# Mutating an antibody Fv against Cgi121

The surface of Cgi121 covered by this antibody was largely helical, with a loop between the helices and a mix of hydrophobic and polar side chains. The target is a subunit of the KEOPS complex from Methanonatronarchaeum, and the sequence used may be just one domain of it. All structures and effects on binding came from computation, not measurement.

Target: MNDDAVKKIENSNEVVFKAGVVDIEDINLFLEVLDRHSGDGVVQAVDAGIVAGEEHLRHATLKAINSWKTNPISQSLGMEILLYIVGERQINKALEKAGVAEGSQEIVLVGIGEVGWSSLIEEIGLELDSSLINYNEDKLNKICKTFGIPDRELEAVGKMKTPYLVLERVTLLDTKK

Starting Fv: VH: QVQLQESGPGLVKPSETLSLTCTVSGSSSILANWHWVRQPPGKGLEGLGVINFLDETYYNSALMSRVTISKDNSKSQVSLKMSSLTAADTAVYYCARVGNFGGLLVWGQGTTVTVSS VL: DIQMTQSPSSLSASLGDRVTISCSASQGIDGELNWYQQKPDGTVKLLIYYASRLQSGVPSRFSGSGSGTDYTLTISSLQPEDIATYYCQQSYEFLFTFGGGTKLEIK

Predicted complex (target, then binder):
Amino acid sequence: MNDDAVKKIENSNEVVFKAGVVDIEDINLFLEVLDRHSGDGVVQAVDAGIVAGEEHLRHATLKAINSWKTNPISQSLGMEILLYIVGERQINKALEKAGVAEGSQEIVLVGIGEVGWSSLIEEIGLELDSSLINYNEDKLNKICKTFGIPDRELEAVGKMKTPYLVLERVTLLDTKK
Amino acid sequence: QVQLQESGPGLVKPSETLSLTCTVSGSSSILANWHWVRQPPGKGLEGLGVINFLDETYYNSALMSRVTISKDNSKSQVSLKMSSLTAADTAVYYCARVGNFGGLLVWGQGTTVTVSS
Amino acid sequence: DIQMTQSPSSLSASLGDRVTISCSASQGIDGELNWYQQKPDGTVKLLIYYASRLQSGVPSRFSGSGSGTDYTLTISSLQPEDIATYYCQQSYEFLFTFGGGTKLEIK
């Protein structure tokens, strides 16, 4: 039994989000840099365009941590976080929907544990902008496509309630295991 | 940078128990999954099993009655025990760690084990 | 356990050739397939993860594709340093299983 690892994860105040703009010249090198700065923790990057607010990220990350310690979908906690953020069981589909790409990217970094944030932010040149975590209507089309939200459901709830529909999709991932 | 080093006996007699240790050095994640993989001479890679950060183990079904994987986070070690050895267990034994984004990213150099009388 | 079938078992090709190695799984694995290179000295290196994602430091002439049960590794222009044995491996289950390997030689 690994009580120390479980206790570190259960201290959810160690979950950190950093959002901003970055120029990614080489995806694979970028991911290696994230891994190098993660220490004994985890850092995952997601496309900010599908992030529907801080509650979306926090809810998904806490669900991923719980899944990871009980009945994980994937082989790593970093991938588990991405799966829950997107509400997607299939790893390649989650990467296509929310993975980062080459070029100028708006991203959110999700970290757990003792991440070297200052050195990571400096090395990748992340221009911090926490407003990228927020839901806004500019994200509506991408979010609806990513999370499979049909027009009828959106009309019934209202466009400004889109984050609640995202939270529902995140929650339902547990039923697709 | 994470580095893995296997250690253990190079020569073991049939019917005895193999005991190997993988020592993890550099930055390591206690949230990672650890694998043992072997390669008999002239043959392919064969997964033996995995231990996750919750100490749950999953073993190759052909070998599961003989294989035990354990870890000791305080010593940064992952261990393999295999009982009832035969000549067919002669192989290079590797430990490997799953990367934070997938795949067996970090491999040890491997340790050669010969089972012979 | 998920069985991985890899073909061919050995392959000989000329420098600059396009090389394709096939791998099939005994069940659908949803793209959770990795490729490894083992050099003659025994060193094993991850090339591709999740079927198509290139690991850092791996030359762009390597690529992977596939879905469901069927996957391929392609080397677009064979180089001398590509002499190795190549393995596919599924990560759909916690117990990883490998293909039988493809030994690649240059004519």

Residues are numbered sequentially along each chain, not by an antibody scheme. Each mutant was built from and compared with the working design, the best one up to that point.

## 1. Heavy p.Phe53Leu / light p.Ser56Lys

Heavy Phe53, in CDR-H2, lay against target Ala5, Ile9 and Trp68, its backbone hydrogen-bonded to Asn2. Light Ser56, in CDR-L2, touched target Asn28 and hydrogen-bonded to Glu32.

Predicted affinity decreased sharply, and the pair was dropped. The mutant could not be placed reliably on the target. Leucine may have covered the hydrophobic patch less well, or lysine may have been too long for the serine's site.

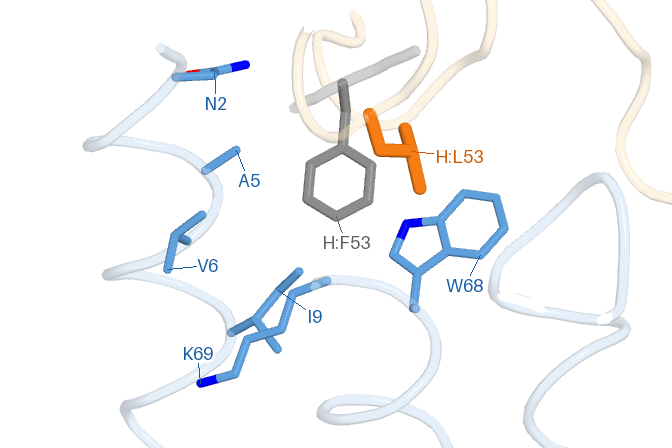
Heavy p.Phe53Leu laid onto the earlier pose near target Ala5, Ile9 and Trp68, with the old side chain gray, the new one orange and target residues blue. In every panel, a dashed line is a polar contact in that particular model; some don't hold up in repeat predictions, and the text doesn't count them.

## 2. Heavy p.Ser27Leu / heavy p.Phe53Leu

Heavy Ser27, in CDR-H1, only grazed target Gly39 and Asp40, while heavy Phe53 rested on Ala5, Ile9 and Trp68.

This mutant was predicted to bind far more weakly and was discarded, its position on the target uncertain. Two failures sharing the leucine at heavy 53 suggested that the aromatic ring mattered, although that mutation was never tested alone.

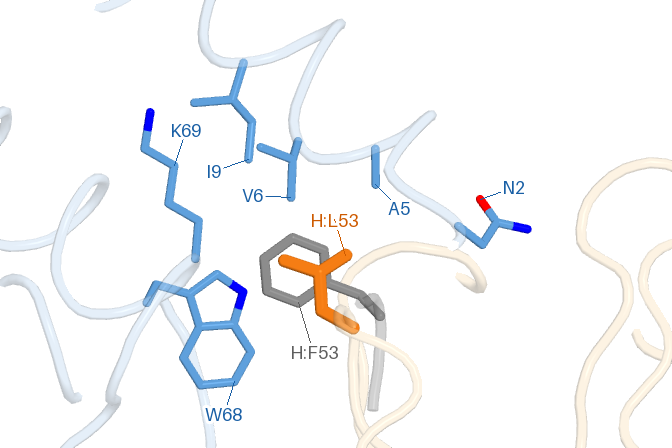
Heavy p.Phe53Leu beside target Ala5, Ile9, Trp68 and Lys69.

## 3. Light p.Ser52Tyr / light p.Arg53Phe

In CDR-L2, light Ser52 had no lasting contact, and light Arg53 leaned on target Leu95.

The pair was computed to be strongly unfavorable and was not kept. No dependable binding geometry emerged. Two rigid rings may have fitted poorly where arginine could offer both a flexible aliphatic stem and a polar tip.

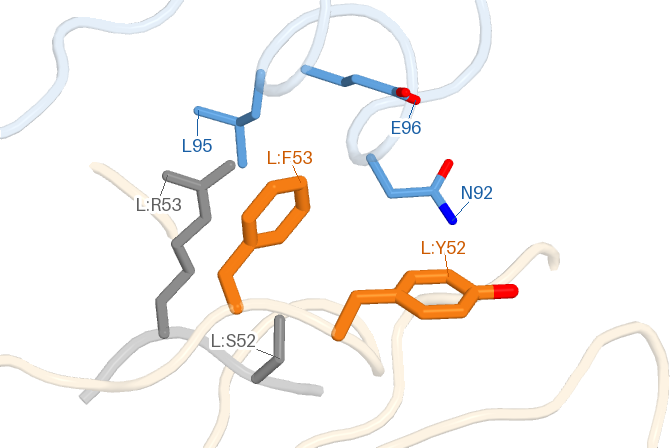
Light p.Ser52Tyr and p.Arg53Phe near target Asn92, Leu95 and Glu96.

## 4. Heavy p.Asn100Leu

Heavy Asn100, in CDR-H3, hydrogen-bonded to target Asp35 and Ser38 and, through its backbone, to Ser76.

Predicted affinity was essentially unchanged, so the working design stayed. Leucine gave up those bonds and lay against target Leu31 and Asp35, while neighboring contacts shifted. Hydrophobic burial probably made up for the lost polar interactions.

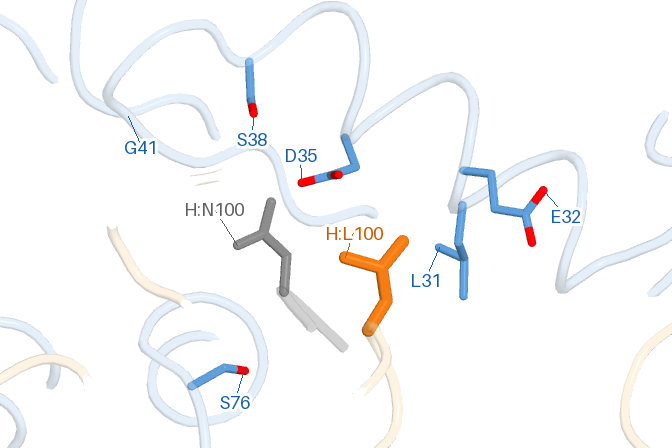
Heavy p.Asn100Leu among target Leu31, Asp35, Ser38 and Ser76.

## 5. Heavy p.Phe101Leu / light p.Arg53Thr / light p.Ser56Tyr / light p.Ser91Asp

Heavy Phe101 covered target Leu31, Leu34 and Asp35. Light Arg53 met target Leu95, light Ser56 met Asn28 and Glu32, and the backbone of light Ser91 bonded to Gln75.

Together these mutations were expected to hurt badly, and none was retained. With four changes and no trustworthy model of the complex, the cause could not be assigned.

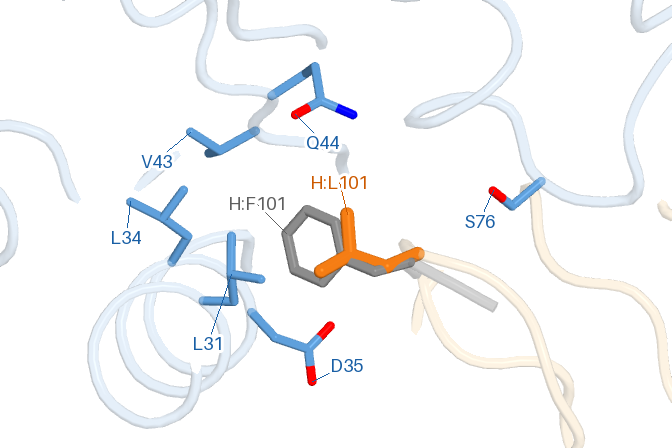
Heavy p.Phe101Leu next to target Leu31, Leu34 and Asp35.

## 6. Heavy p.Leu31Gly / heavy p.Asn100Leu / light p.Phe94Met / light p.Phe96Val

Heavy Leu31 touched target Ile9 and Gly41, and heavy Asn100 bonded to Asp35, Ser38 and Ser76. In CDR-L3, light Phe94 and Phe96 both contacted target Gln75, the former also reaching Pro72.

Predicted affinity increased, and this became the working design. Heavy Gly31 formed a backbone-to-backbone hydrogen bond with target Leu77, and heavy Leu100 settled on Leu31 and Leu34. Light Met94 lay along target Pro72, Ser74 and Gln75, adding a backbone bond to Gln75, while light Val96 hardly reached it. Smaller or more flexible residues may have allowed a closer approach. The leucine had been neutral alone, so the gain probably required at least one of the other mutations.

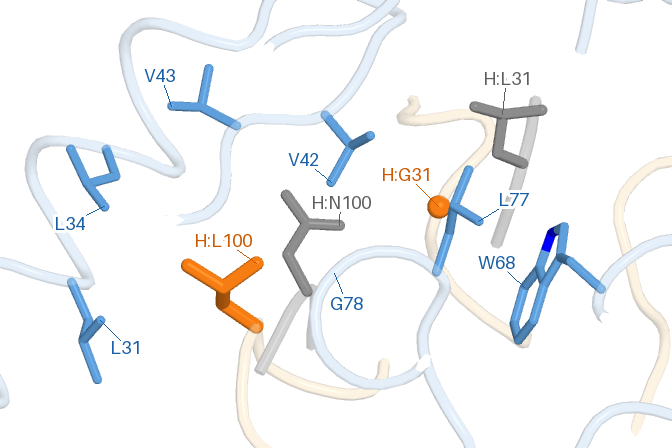
Heavy p.Asn100Leu and p.Leu31Gly with target Leu31, Leu34, Trp68 and Leu77.

## 7. Heavy p.Ser27Tyr / heavy p.Gly31Asp

Heavy Ser27 now had no persistent contact, and heavy Gly31 held the backbone bond to target Leu77.

The mutant was computed to be much less favorable and was set aside. It had no well-defined placement. A side chain at heavy 31, especially a charged one, could have obstructed the backbone approach, but both large residues tried at heavy 27 had also appeared in failing mutants.

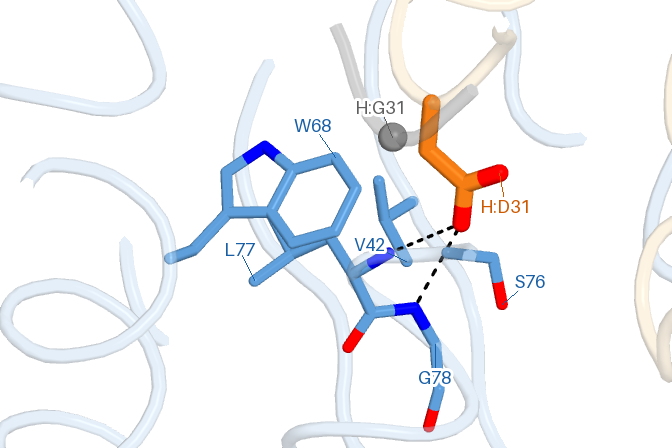
Heavy p.Gly31Asp near target Val42, Trp68 and Leu77.

## 8. Light p.Asp30Thr

Light Asp30, in CDR-L1, rested against target Gln90.

This single mutation was predicted to weaken binding, so aspartate stayed. Threonine merely brushed target Asn92, and the salt bridge from light Glu32 to target Arg89 disappeared, as did contacts with Trp68 and Gln75 elsewhere. The aspartate may have helped position this acidic loop near the arginine.

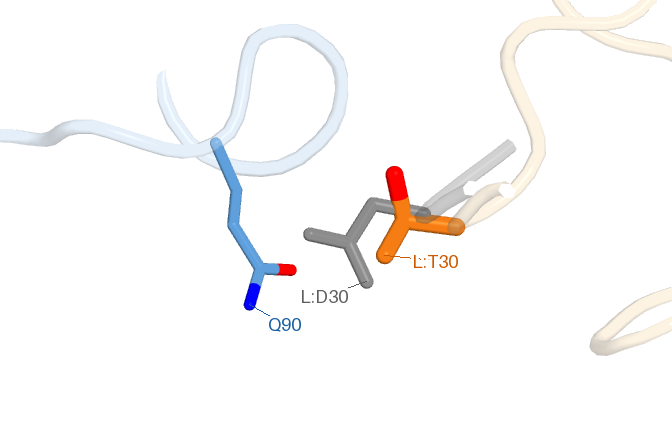
Light p.Asp30Thr beside target Gln90.

## 9. Heavy p.Ser28Thr / heavy p.Asn33Leu / heavy p.Phe101Leu / light p.Tyr49His

Heavy Ser28 skimmed target Met1, Gly39 and Asp40. Heavy Asn33 touched target Trp68 and hydrogen-bonded to Gln75, and heavy Phe101 now sat on Leu31, Met79 and Leu95. Light Tyr49, a framework residue, bonded to target Asn28.

Predicted affinity fell, and the set was rejected. Heavy Leu101 kept the ring's partners and heavy Thr28 remained peripheral. Heavy Leu33, however, touched target Gln75 without bonding to it, and light His49 lost Asn28. Those missing hydrogen bonds were the likeliest cost.

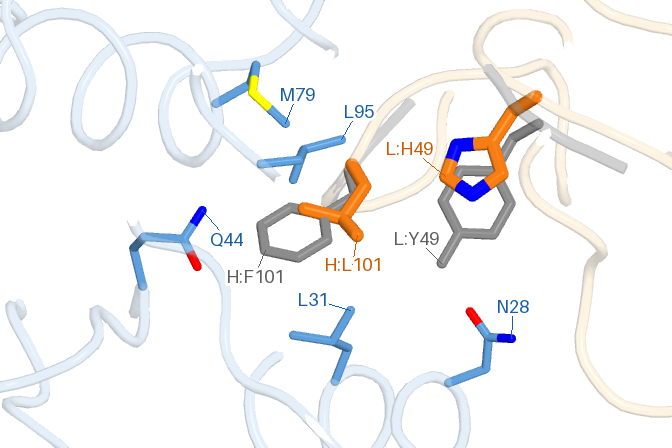
Heavy p.Phe101Leu and light p.Tyr49His with target Asn28, Leu31, Met79 and Leu95.

## 10. Heavy p.Gly31Leu / light p.Met94Phe

These mutations restored two starting residues. Heavy Gly31 had been bonded to target Leu77, and light Met94 had spanned Pro72, Ser74 and Gln75.

The reversion was expected to hurt and was not adopted. Heavy Leu31 contacted target Ile9, Val42 and Leu77 but lacked the backbone bond, and light Phe94 missed Ser74. At least one of the glycine and methionine therefore seemed to contribute, perhaps by fitting this loop more closely.

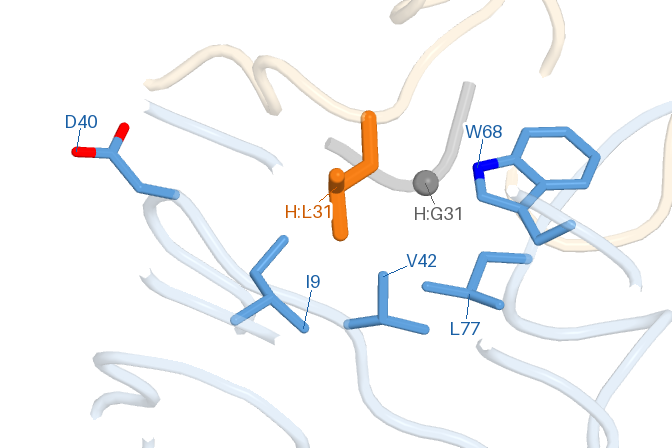
Heavy p.Gly31Leu among target Ile9, Val42, Trp68 and Leu77.

## 11. Heavy p.Phe101Thr / light p.Ala51Thr

Heavy Phe101 lay against target Leu31, Met79 and Leu95, whereas light Ala51 made no regular contact.

The mutant was predicted to bind more tightly and replaced the working design. Heavy Thr101 only grazed target Asn28 and Leu31, and light Thr51 just reached Asn92. These contacts did not explain the gain, and neither mutation was tested alone, but a large hydrophobic residue at heavy 101 appeared dispensable here.

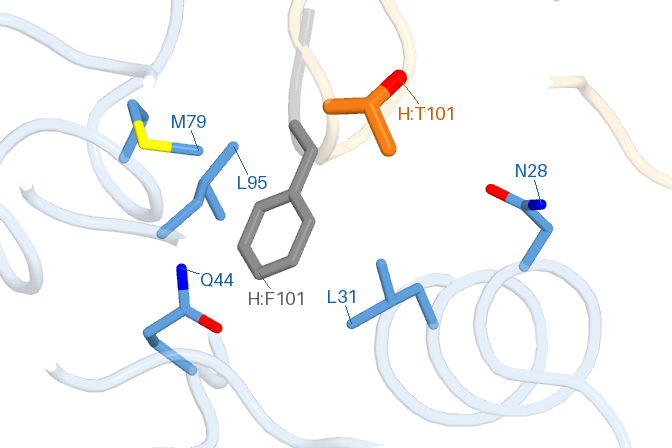
Heavy p.Phe101Thr near target Asn28, Leu31, Met79 and Leu95.

## 12. Light p.Leu54Tyr / light p.Ser91Gly

Both old residues bonded through their backbones, light Leu54 to target Asn28 and light Ser91 to Gln75.

The pair was computed to be about neutral and was left out. Both bonds survived, as one might expect of interactions that do not use the side chain.

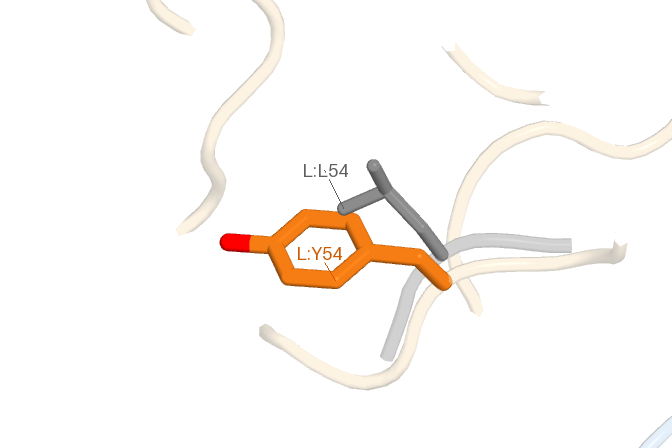
Light p.Leu54Tyr, with no target residue near enough to be drawn.

## 13. Heavy p.Ser28Ala

Heavy Ser28 sat at the rim, in faint contact with target Met1, Gly39 and Asp40.

Predicted affinity hardly moved, and serine was retained. Alanine still brushed target Gly39 and Asp40, although heavy Leu100 lost its backbone bond to Ser76. The hydroxyl apparently contributed little.

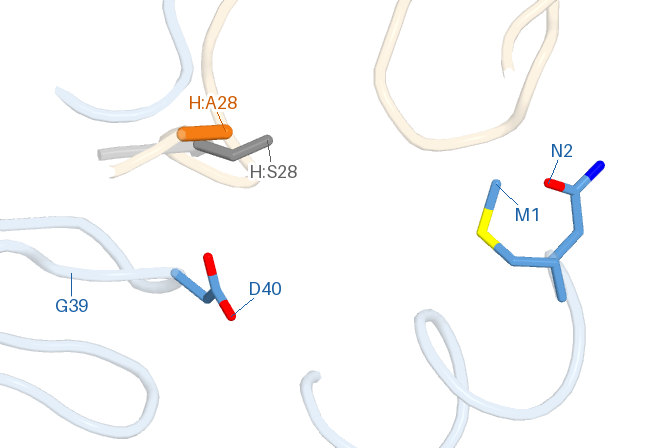
Heavy p.Ser28Ala beside target Met1, Gly39 and Asp40.

## 14. Heavy p.Gly103Val

Heavy Gly103, in CDR-H3, had no stable contact with the target.

The mutation was expected to help and was carried forward. Valine made no steady contact either, but heavy Asn33 gained a backbone-to-backbone bond and closer contact with target Gln75, and heavy His35 now bonded to that glutamine too. The effect was probably indirect, with valine stiffening or repositioning CDR-H3.

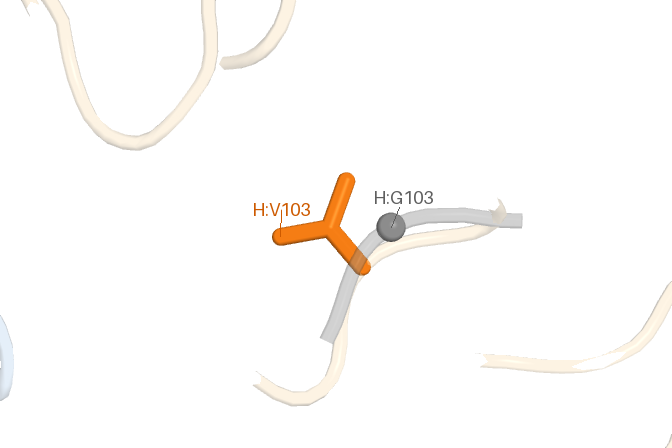
Heavy p.Gly103Val, with no target residue within drawing range.

## The resulting design

Mutant 14 was the best overall, with a confidently modelled interface and predicted binding far tighter than at the start. It carried heavy p.Leu31Gly / p.Asn100Leu / p.Phe101Thr / p.Gly103Val and light p.Ala51Thr / p.Phe94Met / p.Phe96Val.

Final Fv: VH: QVQLQESGPGLVKPSETLSLTCTVSGSSSIGANWHWVRQPPGKGLEGLGVINFLDETYYNSALMSRVTISKDNSKSQVSLKMSSLTAADTAVYYCARVGLTGVLLVWGQGTTVTVSS VL: DIQMTQSPSSLSASLGDRVTISCSASQGIDGELNWYQQKPDGTVKLLIYYTSRLQSGVPSRFSGSGSGTDYTLTISSLQPEDIATYYCQQSYEMLVTFGGGTKLEIK

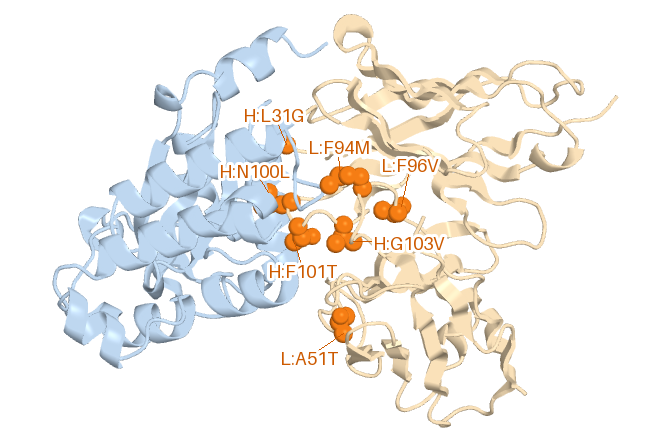
The final complex, with the target pale blue, the binder pale orange and side chains that differ from the start as orange spheres.

## What the predictions favor

The target loop from Pro72 to Leu77 was central. The predictions favored polar residues around its Gln75, namely heavy Asn33 and His35, backed by backbone bonds from CDR-L3. They also favored glycine at heavy 31 together with flexible methionine at light 94.

Hydrophobic patches on the target were met by aromatic heavy Phe53, over Val6, Ile9 and Trp68, and by heavy Leu100, over Leu31 and Leu34. In CDR-H3, valine at heavy 103 was preferred to glycine, and a small threonine sufficed at heavy 101.

Around this core, the best models kept acidic light Asp30 and Glu32 near target Gln90 and Arg89, and paired heavy Arg97 with target Asp35. They also kept the hydrogen-bonding side chains of light Tyr49 at target Asn28 and light Arg53 at Asn92.

The predictions argued against removing light Asp30 and, from combined mutations only, against larger residues at heavy 27, heavy 31 or light 56, and against replacing heavy Asn33, heavy Phe53, light Tyr49 or light Arg53.